# A nanobody against a Salinicola DUF3077 protein

An aspartate on one of the target's helices anchors this site, taking hydrogen bonds from three consecutive residues of the starting nanobody's CDR3. The target is a DUF3077 domain-containing protein from Salinicola, possibly just one domain of it. All structures and outcomes here are computed, and real binding may differ.

Target: MSQNITQPSIITLMRAADFEQISLVTTTRTFSICMNHNSAIAFGLEAAISRAVDAGECDGNTLQQMHAGAQLLAERLRQQARDMEELTGTLAALQSKARSHE

Starting nanobody: DVQLVESGGGSVQAGGSLRLSCAASGKSLSGYTVGWFRQAPGKEREGVAAGNDFGGDPYYADSVKGRFTVSLDNAENTVYLQMNSLKPEDTALYYCAARQSLFFISLSPEKYDYWGQGTQVTVSS

Here is the predicted structure of the unmutated complex.
């Protein structure tokens, strides 16, 4: 049962990713920036809803803006999940490739 | 779905500068990663730089770091490649390409779905 029990080091995976021209540092930093943008959209949406609740009214212009914000947030989260799935699959492939060279 | 047209290529002396443009139509580049690629005669196409609409740092090939800068203008739906301190080895046909991605940034050409026709850059010694 000695098959596939060895994991390549993070340094080995980073070198393999560089060879495949994927910057893990840039990708993870951009993920963080993306999450901050999502948070900003969510806070803006919550603030708009809170003002409407406090006023007891919401005009159509404000409702359209809240709907657009919610749509944007949903679309971004969905795409971000797909990006993460692709990155995970790519890293798994690089991990397998790095093992065959060690 | 998205059409890309490069412009701004030309001839320049070593040490000079050029600015390439990649104008997109059909869809907004918001939600896309845009990459710049180049192919010199007899060589394989290689990634130069890639970025997205998040305002995060673009990813650059080692050979161009510090000399090239990618930027995106969402209002004009256009990506730029500012090329400074040009060298004869930068001579190539430059392409822009796009893929639908928010944070997974790659300089691998096979990851990109939409391609422009290319613009020629020639750097004389």

Numbering is sequential along each chain, and the aspartate is target D83. Every change is in the binder, in CDR2 (positions 52–59 here) or CDR3 (101–111).

## L102I, F103Y, K111R

Consider L102I, F103Y and K111R: predicted affinity falls below that of the starting design. Binder L102 lies along target R76, Q79 and Q80, F103 nestles among T27, T30, F31, Q80, D83 and M84, and K111 pairs with E86. Even these conservative changes leave no reliable pose to interpret.

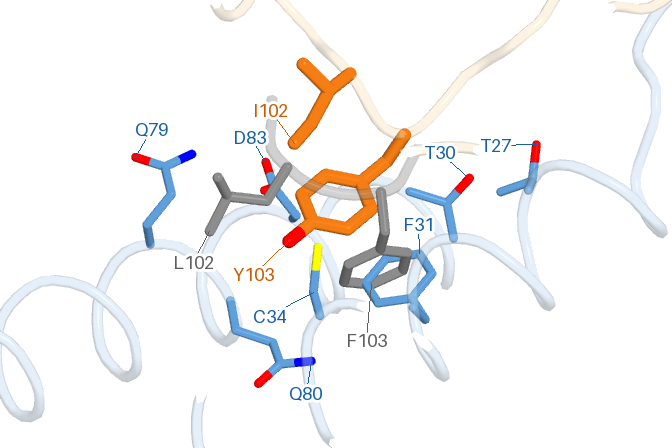
F103Y and L102I near target T30, F31, Q80 and D83, with old side chains gray, new ones orange and target residues blue. Here and below, any dashes link polar atoms that lie close in one sampled model; some don't hold up in repeat predictions, and the text doesn't count them.

## D57A, Y59S, S101Y, F104H

For D57A, Y59S, S101Y and F104H, the computed verdict is a large loss. Gone are the carboxylate that pairs with target R29, the ring covering Q21–S23 and the serine bonded to D83, while F104, beside L87, turns more polar. The variant cannot be placed confidently, and no single change can be blamed.

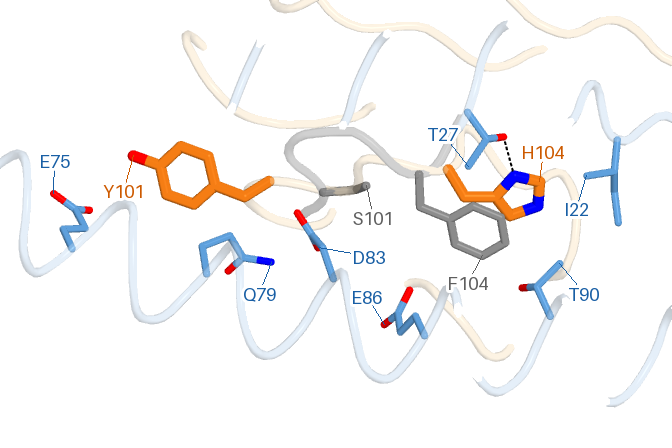
F104H and S101Y with target I22, Q79, D83 and E86.

## D57G, S101L, L102R, F103I

The binder bearing D57G, S101L, L102R and F103I is predicted to engage far less tightly than the current lead. Its pose is uncertain, but it gives up side chains bonded to target R29 and D83, and may bring a positive charge close to R76.

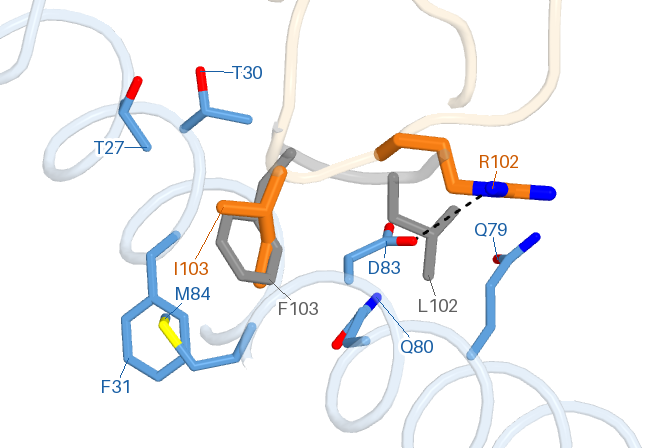
F103I and L102R with target T30, F31, Q80 and D83.

## D57E, L102T, I105V

Take D57E, L102T and I105V: modelled affinity drops. Glutamate keeps the charge facing target R29, but the other two changes shorten side chains resting on Q80 and T30, respectively. Thinner packing is plausible, though no dependable pose confirms it.

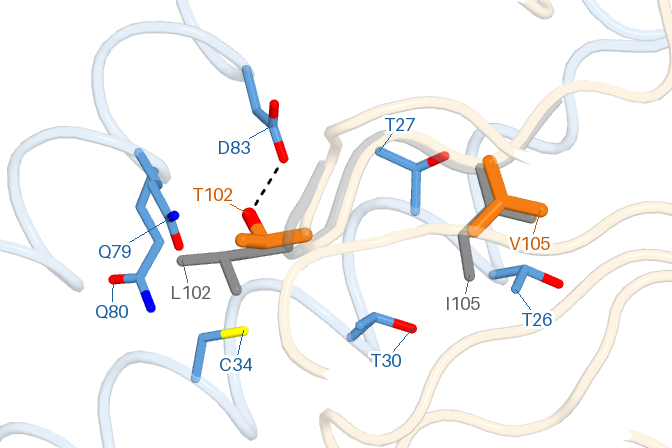
L102T and I105V with target T27, T30, Q79 and Q80.

## L102Y

The predicted verdict on L102Y is a gain, making this the current lead. Tyrosine keeps leucine's contacts with target R76, Q79 and Q80 and the backbone bond to D83, and also reaches C34. A broad ring with a polar tip seems to suit these long polar side chains. Binder F103 adds a backbone bond to T27 and a contact with C34, while F54 loosens from H37.

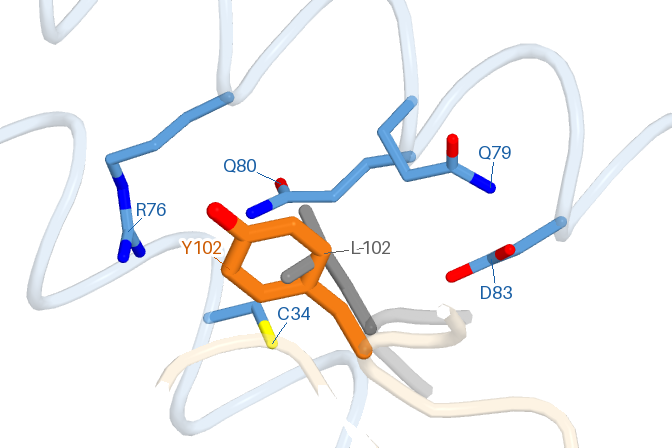
L102Y with target C34, R76, Q79, Q80 and D83.

## F54R, G55Y, F103K, F104Y

With F54R, G55Y, F103K and F104Y, the binder is expected to hold far less tightly. Binder F54 and G55 only graze the target, whereas F103 is well surrounded. A charge beside target F31 and M84 is therefore my suspect, although no trustworthy pose emerges.

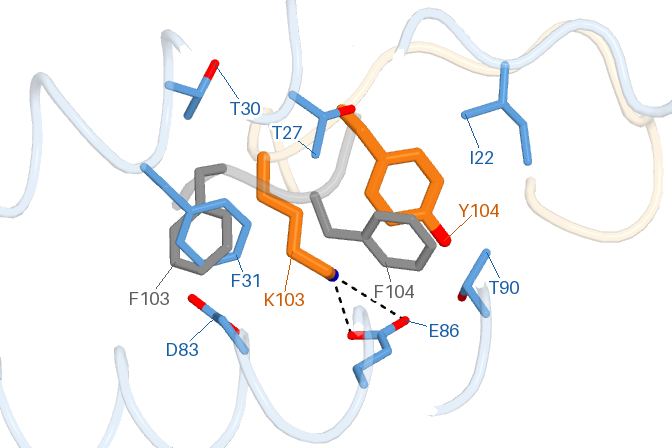
F103K and F104Y with target I22, F31, D83 and E86.

## F103I

Consider F103I alone: predicted affinity falls steeply, and the pose becomes unreliable. Isoleucine is still hydrophobic, so I infer that shape matters. A smaller, branched side chain probably cannot span from target T30 and F31 to Q80 and M84 as the flat ring does.

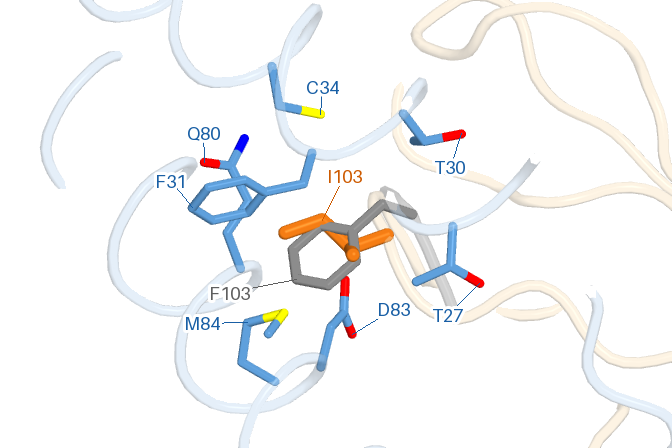
F103I with target T30, F31, Q80 and M84.

## D57V, F103M, F104Y

D57V, F103M and F104Y compute as a heavy loss. Valine cannot pair with target R29, flexible methionine replaces the ring against F31, and position 104, near L87, acquires a hydroxyl. With the placement unresolved, their effects cannot be separated.

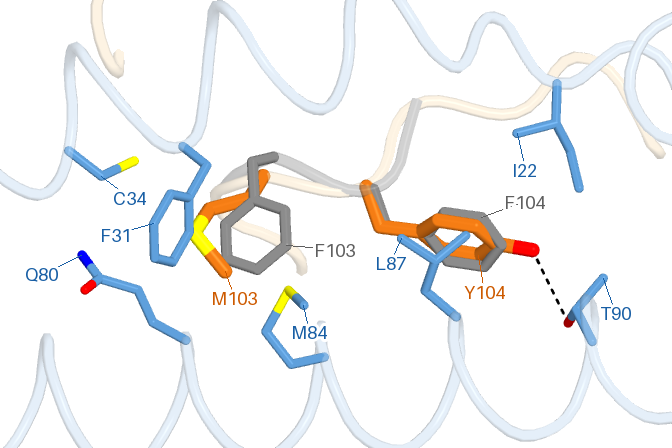
F103M and F104Y with target F31, M84, L87 and T90.

## N52Y, D57T, Y102L, F103Y

The variant carrying N52Y, D57T, Y102L and F103Y should, by prediction, bind much more weakly. It adds bulk near target T30, drops the charge facing R29 and undoes the tyrosine that reaches C34. A hydroxyl at 103 may also crowd that pocket, but there is no convincing pose to check.

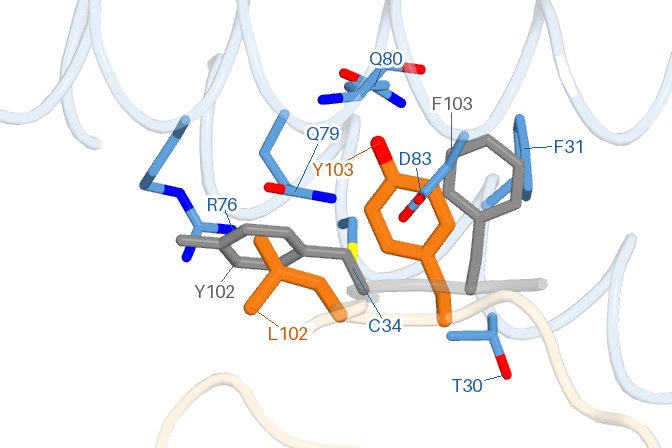
F103Y and Y102L with target F31, C34, R76 and Q80.

## G55S, F104N, L107F

Take G55S, F104N and L107F: predicted affinity rises, and all three join the current lead. Asparagine gives up the ring's contacts with target I22, L87 and T90, stays against E86 and hydrogen-bonds to the backbone of D83. A small amide may suit this acidic edge.

Neither S55 nor F107 touches the target steadily, so L107's hold on Q21 is lost, and F103 lets go of C34 and its bond to D83. The contacts alone do not explain the gain.

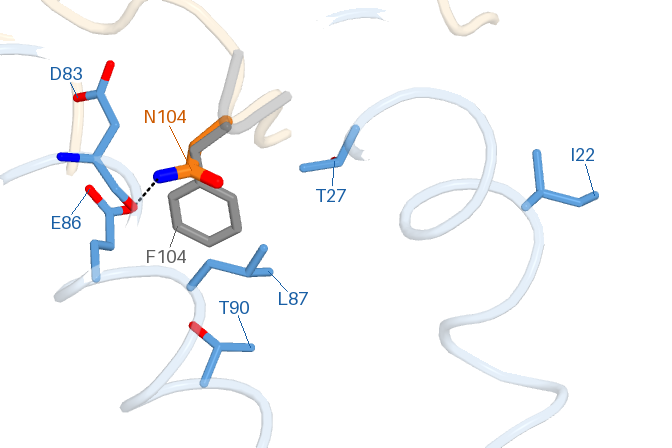
F104N with target I22, D83, E86 and L87.

## F103L

For F103L, the modelled verdict is a large loss, with no settled pose. Leucine fails to stand in for the ring against target F31, M84 and L87, even without isoleucine's branch next to the backbone. That points again to aromatic size and flatness.

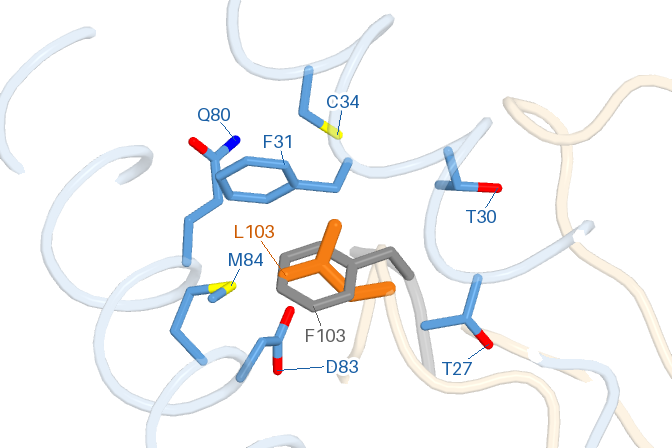
F103L with target T30, F31, D83 and M84.

## Y59W

The binder bearing Y59W is predicted to engage more tightly and becomes the current lead. By now the tyrosine only brushes target I22, whereas the larger indole covers Q21, I22, S23 and T26. Binder I105 gains a backbone-to-backbone bond with S23, and S106 bonds to the backbone of Q21, suggesting a better seat on this target loop. The salt bridge from binder D57 to R29 disappears, so it seems dispensable here.

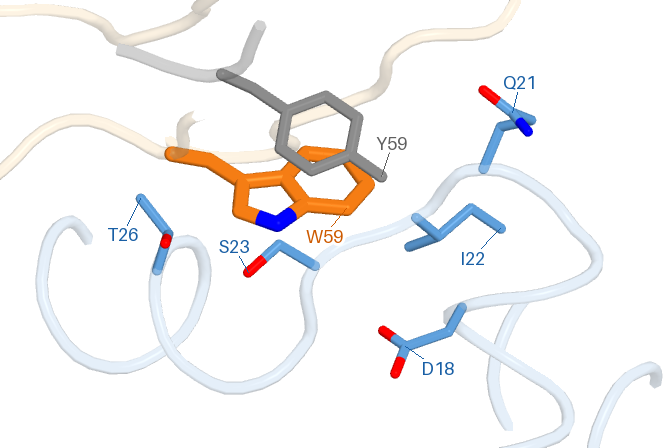
Y59W with target Q21, I22, S23 and T26.

## N52G, G56V, S106D, F107Y

Consider N52G, G56V, S106D and F107Y: computed affinity goes up, and the set is carried forward. Y107 retains the hold on target Q21 that F107 has by now acquired, spreads over I22 and S23, and hydrogen-bonds to D18, presumably through its new hydroxyl. V56 gives target I33 a hydrophobic partner, and binder D53 settles there too.

G52, like the asparagine, only skims T30. D106 trades the bond to Q21 for contact with I22 and sits near the like-charged E86, while W59 leaves T26. The gain belongs to the group, and not every member need help.

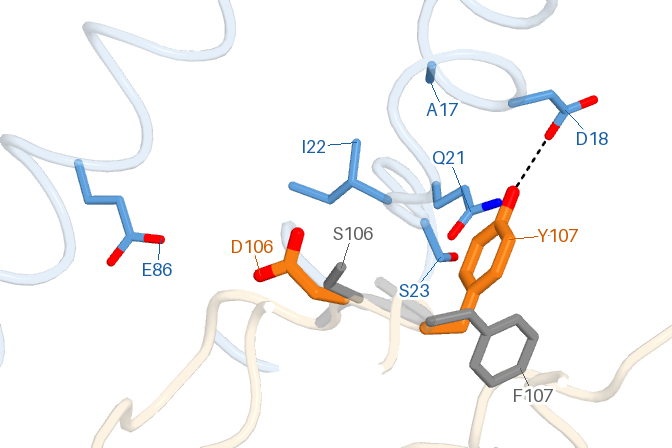
F107Y and S106D with target D18, Q21, I22 and E86.

## P58N, F103V, Y107L, S108V

P58N, F103V, Y107L and S108V amount to a large predicted loss. Valine at 103 still touches target T27, F31 and D83 but no longer T30, Q80 or M84. N58, L107 and V108 make no steady contact, so the bonds to D18 and Q21 vanish, as does binder I105's bond to S23. Both the pocket and the loop appear to be held less well.

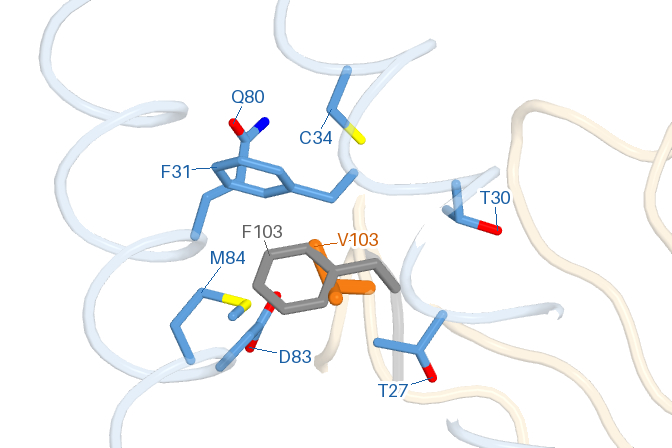
F103V with target T27, F31, D83 and M84.

## G52S, D57W, S101L, I105L

With G52S, D57W, S101L and I105L, the binder is modelled as gripping far more weakly. The first three add bulk where there is only glancing contact with target T30, T26 and D83, and the fourth reshapes a side chain fitted against T26 and T27. Crowding is possible, but the pose is too uncertain to say.

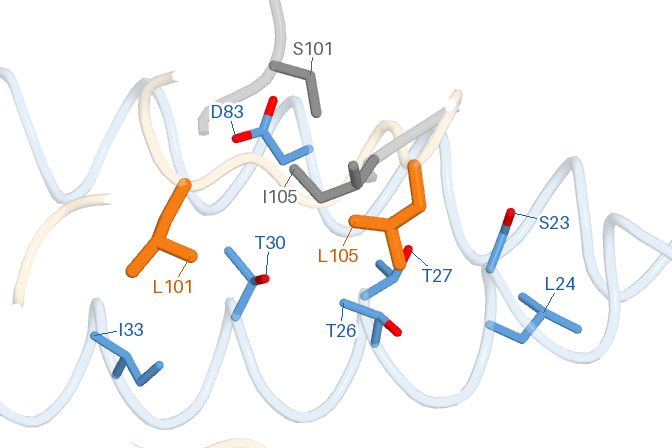
I105L and S101L with target S23, T26, T27 and D83.

## D53Y

Take D53Y: predicted affinity drops sharply, and no credible pose remains. The aspartate rests against target I33, which might seem to welcome a ring. Tyrosine may be too large or may disturb CDR2; the contacts do not decide it.

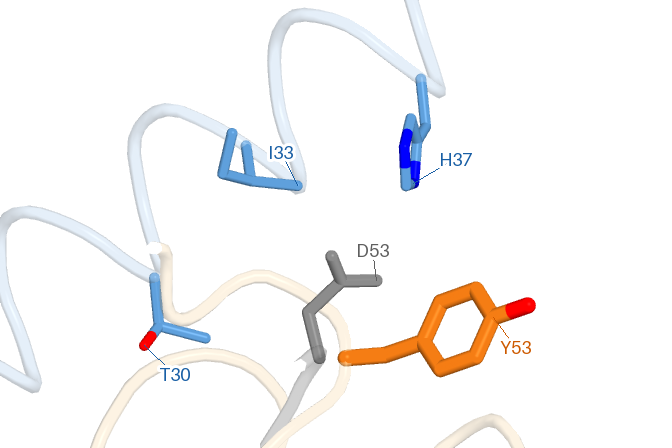
D53Y laid onto the earlier design's pose, with target T30, I33 and H37.

## What the target wants

The best design comes from the N52G, G56V, S106D and F107Y step and also carries G55S, Y59W, L102Y and F104N. Its modelled interface is confident, and it is predicted to bind far better than the start.

Final nanobody: DVQLVESGGGSVQAGGSLRLSCAASGKSLSGYTVGWFRQAPGKEREGVAAGGDFSVDPWYADSVKGRFTVSLDNAENTVYLQMNSLKPEDTALYYCAARQSYFNIDYSPEKYDYWGQGTQVTVSS

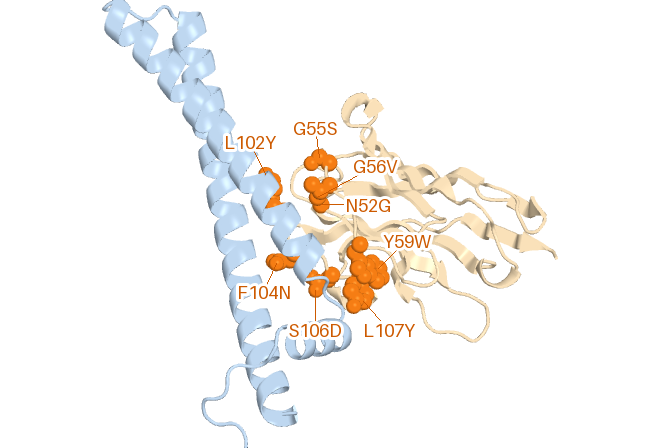
The whole final complex, with the target pale blue, the binder pale orange and side chains that differ from the start as orange spheres.

The predictions favor phenylalanine at binder 103, between target F31 and M84, and tyrosine at 102, reaching C34 while its backbone bonds to D83. Along the target's Q21–S23 loop they favor tryptophan at 59, with backbone bonds from I105 and Y107. Changed only within groups, and so less certain, are a small amide at 104, valine at 56 against I33, and the tyrosine at 107 bonded to D18. Binder R99 and K111 remain paired with target E86.

They disfavor replacing the ring at 103 with an aliphatic side chain, putting tyrosine at 53 and, more tentatively, stripping the polar groups from 107 and 108.